The target is an FCD domain-containing protein from Streptomyces.

Target sequence: VVEVSAREVAEIDSVRLRVEPYAAELSAEALRGPERPRLLQTVEDLRRAMEKDDIPAGIDAHLRFHRLFYDLSGHGILQGLWNGWETKLRLHLSVDHRTCSDDPHQLVVEHESLAAVALEGDADAFRQELAAHFPMGLRAQTEDAGEPTHRHV

Starting binder sequence: SRRAREIAAVKRKIRHLERILRRAIRALRAAGGDGEPDLRRFLRRLIRRIRRLLRQDRAKLRRLQQ

Predicted complex (target, then binder):
């Protein structure tokens, strides 16, 4: 059984802030072309899951959205990094329902915005938008019970 | 206080939604023409959803400030 702490997720997210924008940049040409329906479908799947309060489907769509950038990057090392995290991220989301139940409409809009930025192919813009989804994890460890209302995994 | 933290959190959400709304509108303008109907449809839906959330959060802010 794999256990995942909030600190470990924050550490994963801190690395993602550096590498996921690069993965998005590498995948941008495919996403602006033939693979765009796949990206848009993951966002639609997330939206439907949130509307139905279907937590397992929402977690799955959430992870598929982010994984797509790594899968389409053509970069085996990046794909390996995502594969090393996915089970831990999925376990965390399954135990901590706050990501899917806190504000599902906001979560959907945030992923729609990320998708739109990814299609622009601007890695800096993607990083800026991605950073808005992650709590400042290591610094957030010192905050009180008012911790972020959602966690972008 | 808890109420002050709630007001600050709603204000942060509103500012974030306003930023992504401006970005989505710019993206829709950039996607002009007939070549990208699926992207334009996606962006129009996104803008509509952001505006709905802004209305909700602005109403919430008004209630908290009474």
């Amino acid at each position: 059984v794999v256990e995942v702490s909030a600190r470990e997720v924050a550490e994963i997210d801190s690395v993602r802030l550096r590498v996921e924008p690069y993965a998005a940049e590498l995948s941008a040409e495919a996403l602006r072309g033939p693979e765009r329906p796949r990206l848009l479908q993951t966002v639609e799947d997330l939206r439907r899951a949130m509307e139905k309060d279907d937590i397992p489907a929402g977690i799955d769509a959430h992870l598929r959205f982010h994984r797509l950038f790594y899968d389409l990057s053509g970069h085996g090392i990046l794909q390996g990094l995502w594969n090393g995290w996915e089970t831990k991220l999925r376990l965390h989301l399954s135990v901590d329902h706050r990501t899917c139940s806190d504000d599902p409409h906001q979560l959907v809009v945030e992923h729609e915005s990320l998708a739109a930025v990814a299609l622009e192919g601007d890695a800096d813009a993607f990083r800026q938008e991605l950073a808005a989804h992650f709590p400042m994890g290591l610094r957030a460890q010192t905050e009180d019970a008012g911790e972020p209302t959602h966690r972008h995994v | 206080s808890r109420r002050a933290r709630e007001i600050a959190a709603v204000k942060r959400k509103i500012r974030h939604l306003e930023r992504i709304l401006r970005r989505a509108i710019r993206a829709l303008r950039a996607a002009g023409g007939d070549g990208e109907p699926d992207l334009r449809r996606f962006l129009r839906r996104l803008i509509r959803r952001i505006r709905r959330l802004l209305r909700q959060d602005r109403a919430k802010l008004r209630r908290l400030q009474q």

All structures and outcomes here are computed, not measured in an experiment.

## Positions 39 and 46

What do L to D at position 39 and L to I at position 46 do in the binder's second helix?

Result: Predicted binding is sharply reduced, so the starting design remains the reference. D39 forms a salt bridge with target R36, which leucine only grazed. Branched I46 keeps leucine's contact with target E112 but loses V109. Either mutation could be responsible.

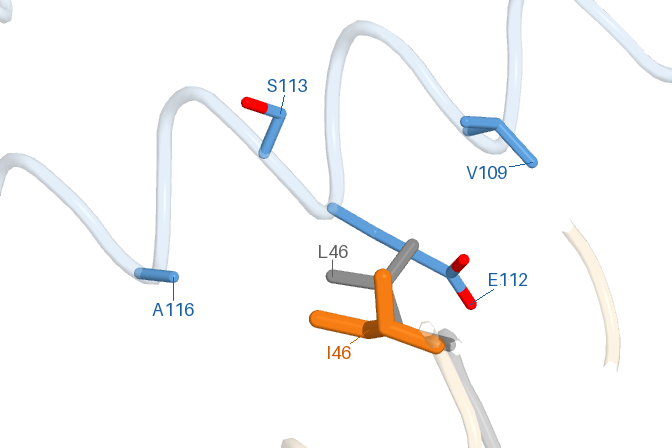
L to I at position 46 near target V109, E112, S113 and A116, with the old side chain gray, the new one orange and the target blue. In every panel, a dashed line is a polar contact in that particular model; the text follows the consensus of the predictions, so the two can differ.

## Positions 20 and 57

How does the binder fare with I to A at position 20, in the first helix, and D to F at position 57, in the second?

Result: Predicted binding is essentially unchanged, and neither mutation is kept. Alanine gives up most of the packing against target S113, while phenylalanine settles against Q106. The effects may cancel, or both may be small.

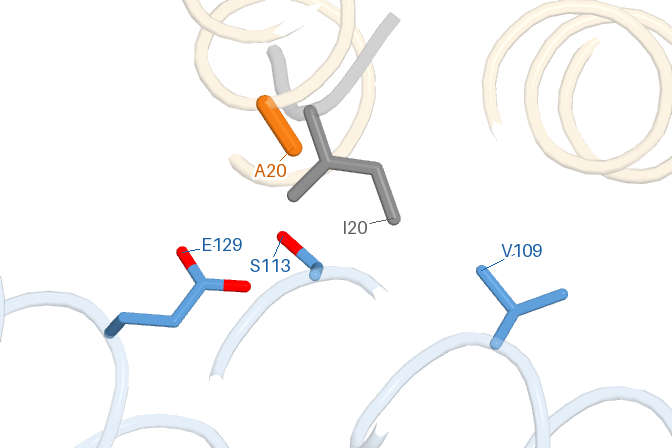
I to A at position 20, with target V109, S113 and E129.

## Positions 52 and 56

What follows from R to Y at position 52 and Q to K at position 56, late in the second helix?

Result: Predicted affinity is higher, and this variant becomes the reference. Neither original residue holds a lasting contact. Now Y52 packs against target H105, and positively charged K56 pairs with D103 in a target loop. Both plausibly extend the interface, though their contributions cannot be separated.

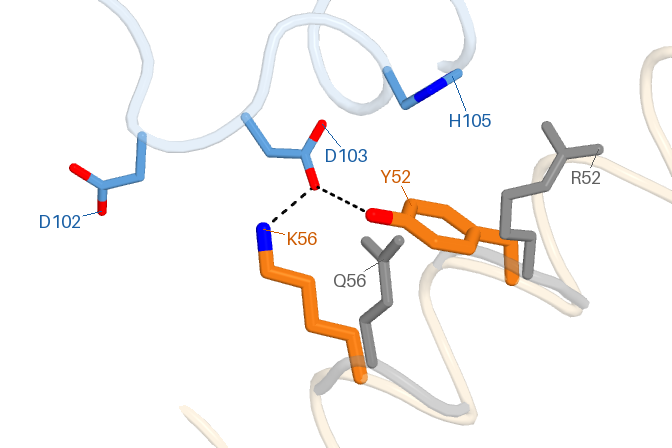
R to Y at position 52 and Q to K at position 56, with target D102, D103 and H105.

## Positions 42 and 49

What happens with F to Y at position 42 and R to P at position 49, both in the second helix?

Result: Predicted binding is greatly reduced, and the reference stands. F42 normally rests against target L40, V43, E112 and A115, while R49 lies along H105, V108 and V109 and pairs with E112. The variant cannot be placed reliably on the target. Proline may disrupt the helix, but tyrosine could share the blame.

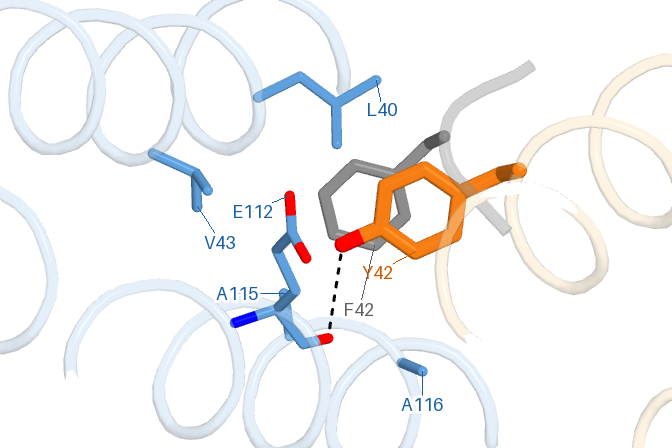
F to Y at position 42, with target L40, V43, E112, A115 and A116.

## Position 49

What does R to H at position 49 do?

Result: Predicted affinity holds about level, and R49 stays. Histidine loses target H105 and V108 but still packs against V109 and E112. A hydrogen bond to E112 replaces the salt bridge, suggesting that a polar partner can suffice here.

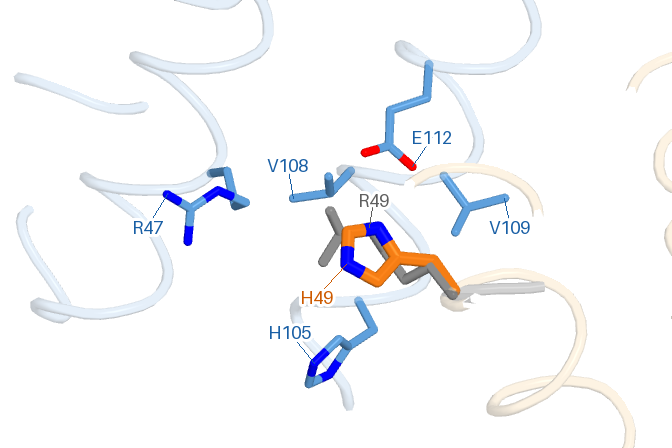
R to H at position 49, with target H105, V108, V109 and E112.

## Position 42

How does F to W at position 42 affect the design?

Result: Predicted affinity is much lower, so F42 is retained. Tryptophan still meets target L40 and E112 but loses V43 and A115, and binder R49 stops packing against V108 and E112. The larger ring probably fits this mostly hydrophobic patch poorly.

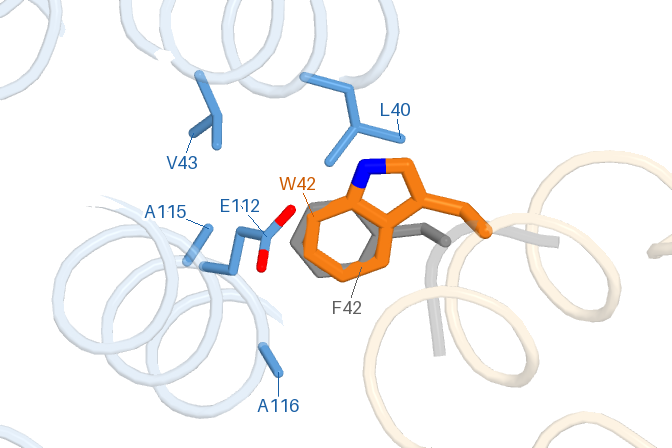
F to W at position 42, with target L40, V43, E112, A115 and A116.

## Position 5

What is the effect of E in place of R, an R to E at position 5 early in the first helix?

Result: Predicted binding is effectively unchanged, and the mutation is dropped. Neither side chain engages the target steadily, which likely explains why reversing the charge matters little.

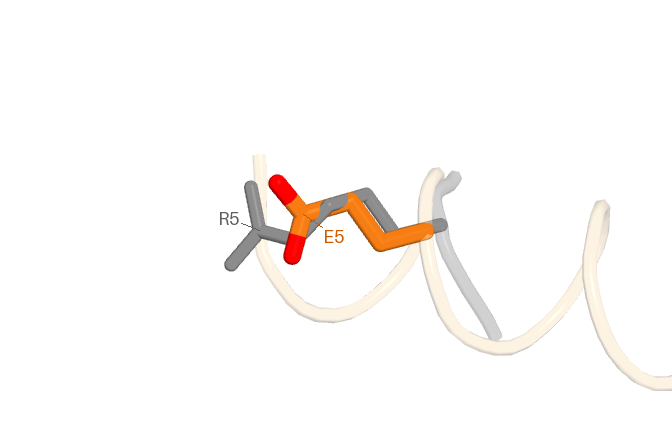
R to E at position 5, with no target residue close enough to draw.

## Position 53

What comes of L to H at position 53, in the second helix?

Result: Predicted binding is strongly reduced, and leucine stays. Like leucine, histidine packs against target H105, Q106 and V109, and it adds hydrogen bonds to the backbone of H105 and Q106. These contacts do not explain the loss. Burying a polar ring may cost more than the bonds repay.

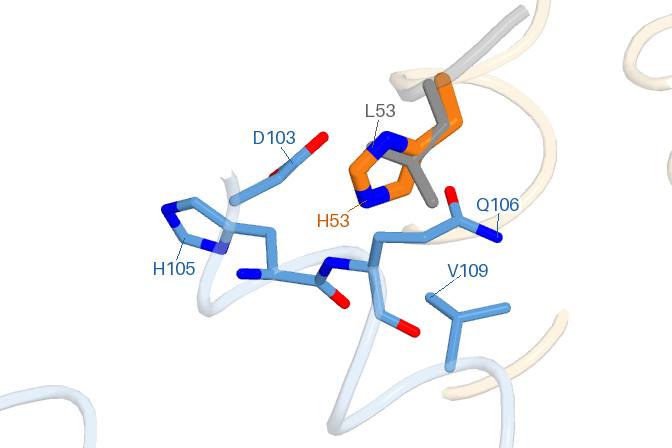
L to H at position 53, with target D103, H105, Q106 and V109.

## Positions 23 and 36

What do R to Y at position 23, in the first helix, and E to W at position 36, in the binder's loop, bring?

Result: Predicted affinity is far lower, and both are discarded. Y23 keeps arginine's contact with target V117, adds packing on A116 and E120, and hydrogen-bonds to the A116 backbone. W36 lies against target R36, as glutamate did. The contacts offer no clear cause, although each mutation removes a charge near an opposite one on the target.

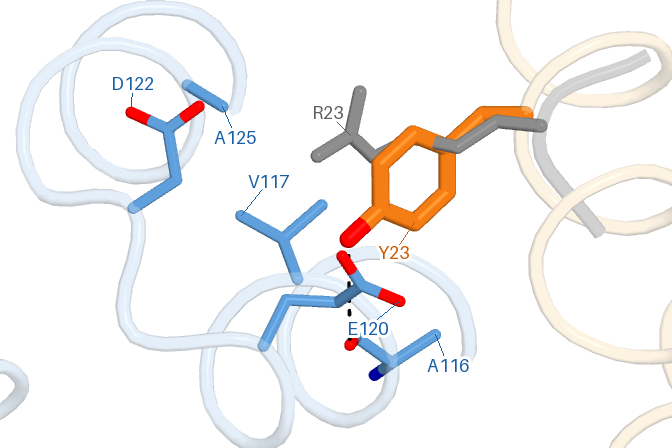
R to Y at position 23, with target A116, V117, E120 and D122.

## Position 49

How does the design respond to R to I at position 49?

Result: Predicted binding is heavily reduced, so arginine remains. Isoleucine touches only target V109, losing H105, V108 and the salt bridge to E112. Since histidine is tolerated and still bonds to E112, losing that polar link is a likely cause.

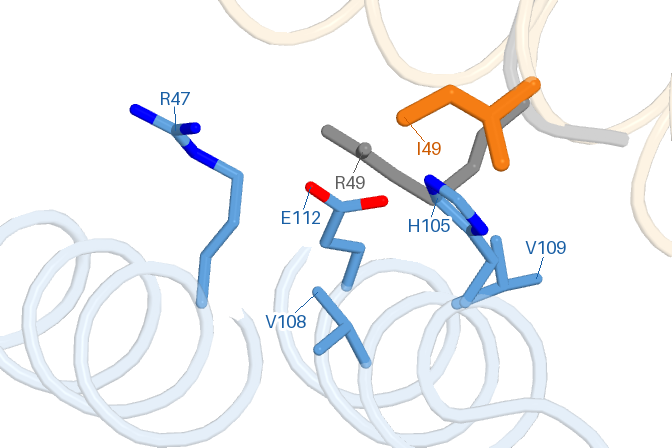
R to I at position 49, with target H105, V108, V109 and E112.

## Position 46

What does L to F at position 46 change?

Result: Predicted binding is improved, making this variant the reference. In the previous reference, leucine packs only against target E112, whereas phenylalanine also covers S113 and A116. These small target side chains seem to leave room for a broad ring. Elsewhere, salt bridges appear from binder R19 to target E129 and from binder R45 to target E44.

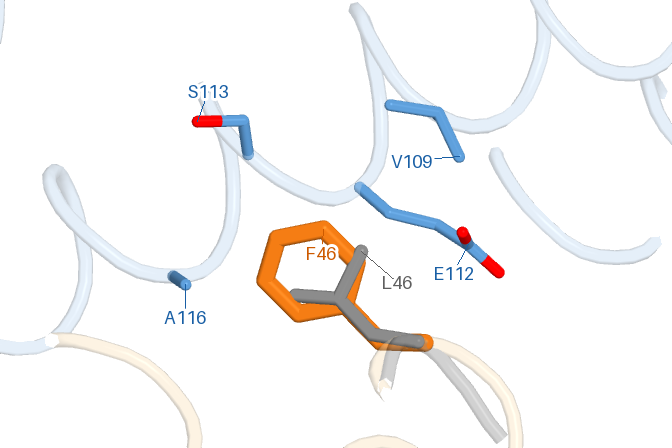
L to F at position 46, with target V109, E112, S113 and A116.

## Position 38

What happens with D to G at position 38, near the start of the second helix?

Result: Predicted affinity is about the same, and D38 is kept. Glycine loses the salt bridge to target R36 and most of the contact with L40. Binder E36 pairs with that arginine instead, which may compensate.

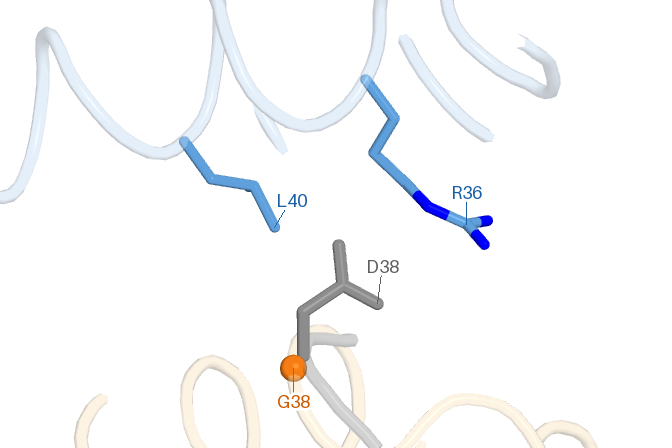
D to G at position 38, with target R36 and L40.

## Positions 12 and 53

How do R to W at position 12, in the first helix, and L to Y at position 53 play out?

Result: Predicted affinity is lower, and the reference is unaltered. W12 just brushes target A132, where arginine had no stable contact. Y53 keeps leucine's partners and adds hydrogen bonds to target D103 and the Q106 backbone, but binder R49 loses hold of H105. Tyrosine may crowd its neighbor, though W12 cannot be ruled out.

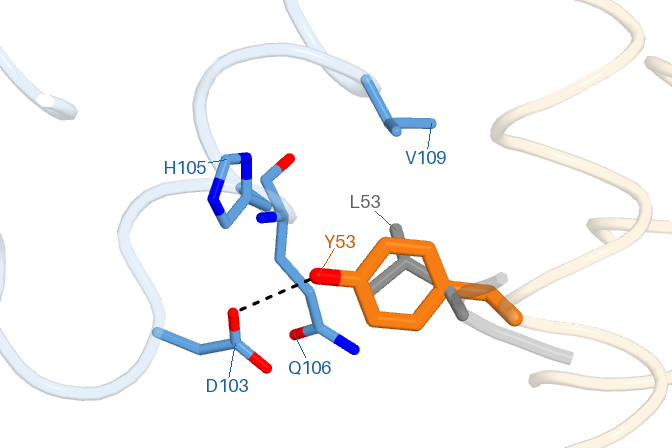
L to Y at position 53, with target D103, H105, Q106 and V109.

## Position 38

What is the effect of D to E at position 38?

Result: Predicted binding is practically unchanged, so aspartate stays. Glutamate still packs on target L40 but gives up the salt bridge to R36, which binder E36 takes over, as it does with glycine. That bridge apparently need not come from position 38.

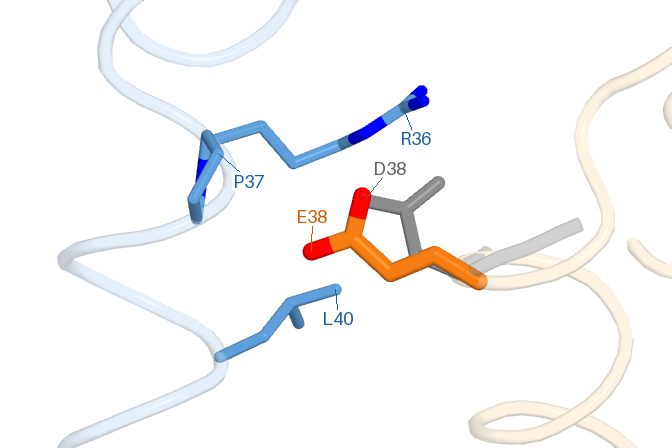
D to E at position 38, with target R36, P37 and L40.

## Position 46

What follows from F to Y at position 46?

Result: Predicted affinity barely moves, and F46 remains. Tyrosine covers the same target residues, E112, S113 and A116. The ring seems to do the work, with the hydroxyl simply tolerated.

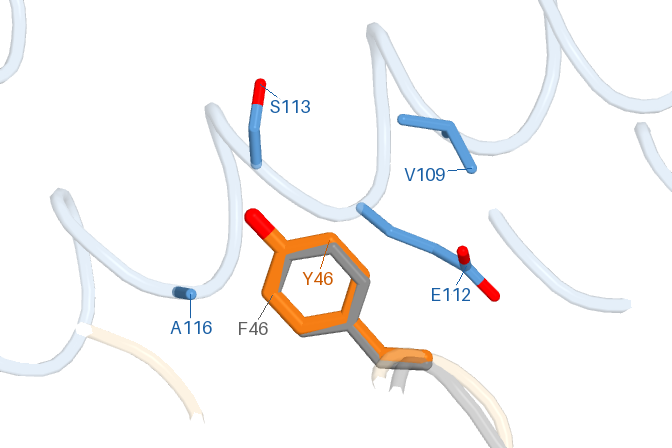
F to Y at position 46, with target V109, E112, S113 and A116.

## Position 39

How does L to N at position 39 fare?

Result: Predicted binding is reduced, and leucine is retained. Both side chains only skim target R36 and L119, so the contacts leave the drop unexplained. Asparagine's weaker tendency to form a helix is one possibility.

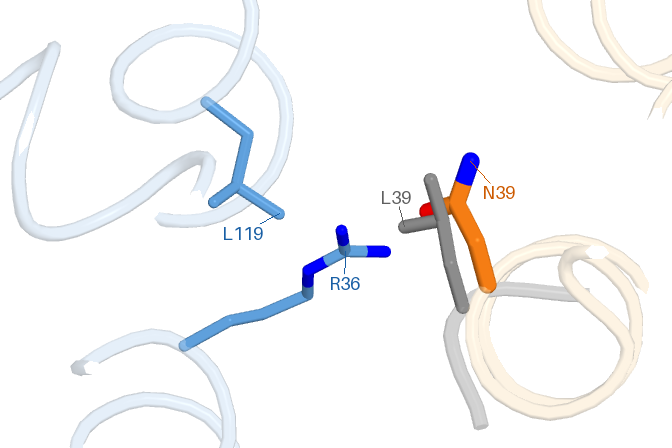
L to N at position 39, with target R36 and L119.

## Position 39

What does L to E at position 39 do?

Result: Predicted binding is largely unchanged, and the reference carries on. Glutamate packs against target L119, which leucine only grazes. Leucine and glutamate both suit helices better than asparagine or aspartate, so helix stability may matter more here than hydrophobicity.

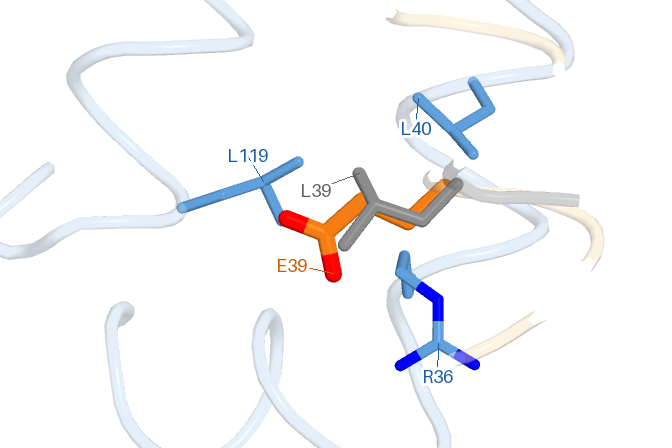
L to E at position 39, with target R36, L40 and L119.

## Position 53

What comes of L to I at position 53?

Result: Predicted affinity is similar, and L53 stays. Isoleucine keeps target H105 and V109 but loses Q106, which instead forms a hydrogen bond with binder K13. Alongside the histidine and tyrosine variants, this suggests a preference for a medium-sized aliphatic side chain.

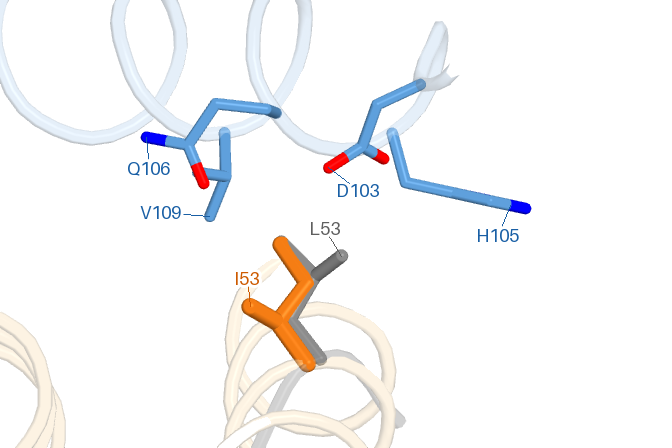
L to I at position 53, with target D103, H105, Q106 and V109.

## Positions 19 and 42

What happens with R to S at position 19, in the first helix, and F to Y at position 42?

Result: Predicted binding is sharply reduced, and neither is adopted. Serine loses the salt bridge to target E129. Y42 hydrogen-bonds to E112 but gives up phenylalanine's packing on L40, V43, E112 and A116, and the binder shifts on the target. Other variants lose the R19 bridge with little predicted cost, so tyrosine is the likelier cause, although it is never tested alone.

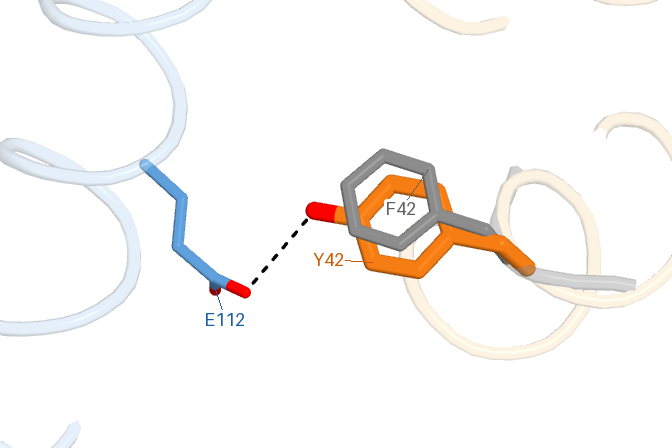
F to Y at position 42 near target E112, with the old binder overlaid on the new pose.

## What this target wants

The best design carries R to Y at position 52, Q to K at position 56 and L to F at position 46. Its predicted affinity is much higher than the starting design's, and its interface is modelled with confidence.

Final binder sequence: SRRAREIAAVKRKIRHLERILRRAIRALRAAGGDGEPDLRRFLRRFIRRIRYLLRKDRAKLRRLQQ

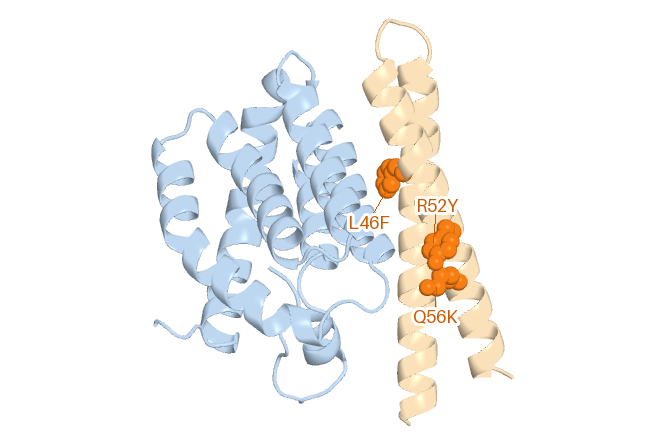
The final complex, with the target pale blue, the binder pale orange and the side chains that differ from the start as orange spheres.

The predictions favor an interface carried by the binder's second helix. They prefer phenylalanine at 42, against target L40 and V43, and phenylalanine or tyrosine at 46, over S113 and A116. Position 49 does best with arginine or histidine bonding to target E112, and position 53 with leucine or isoleucine against H105 and V109. Binder Y52 and K56, favored as a pair, extend the interface to target H105 and D103. In the first helix, R19 and R23 meet acidic target residues, though neither is tested alone.

Binder positions 5 and 38 tolerate the changes tried, and 39 accepts leucine or glutamate. The predictions argue against tryptophan at 42, isoleucine at 49, histidine at 53 and asparagine at 39. Proline at 49 and tyrosine at 42 or 53 are also suspect, though seen only alongside other mutations. On this target, a well-fitting side chain appears to count for more than an added hydrogen bond.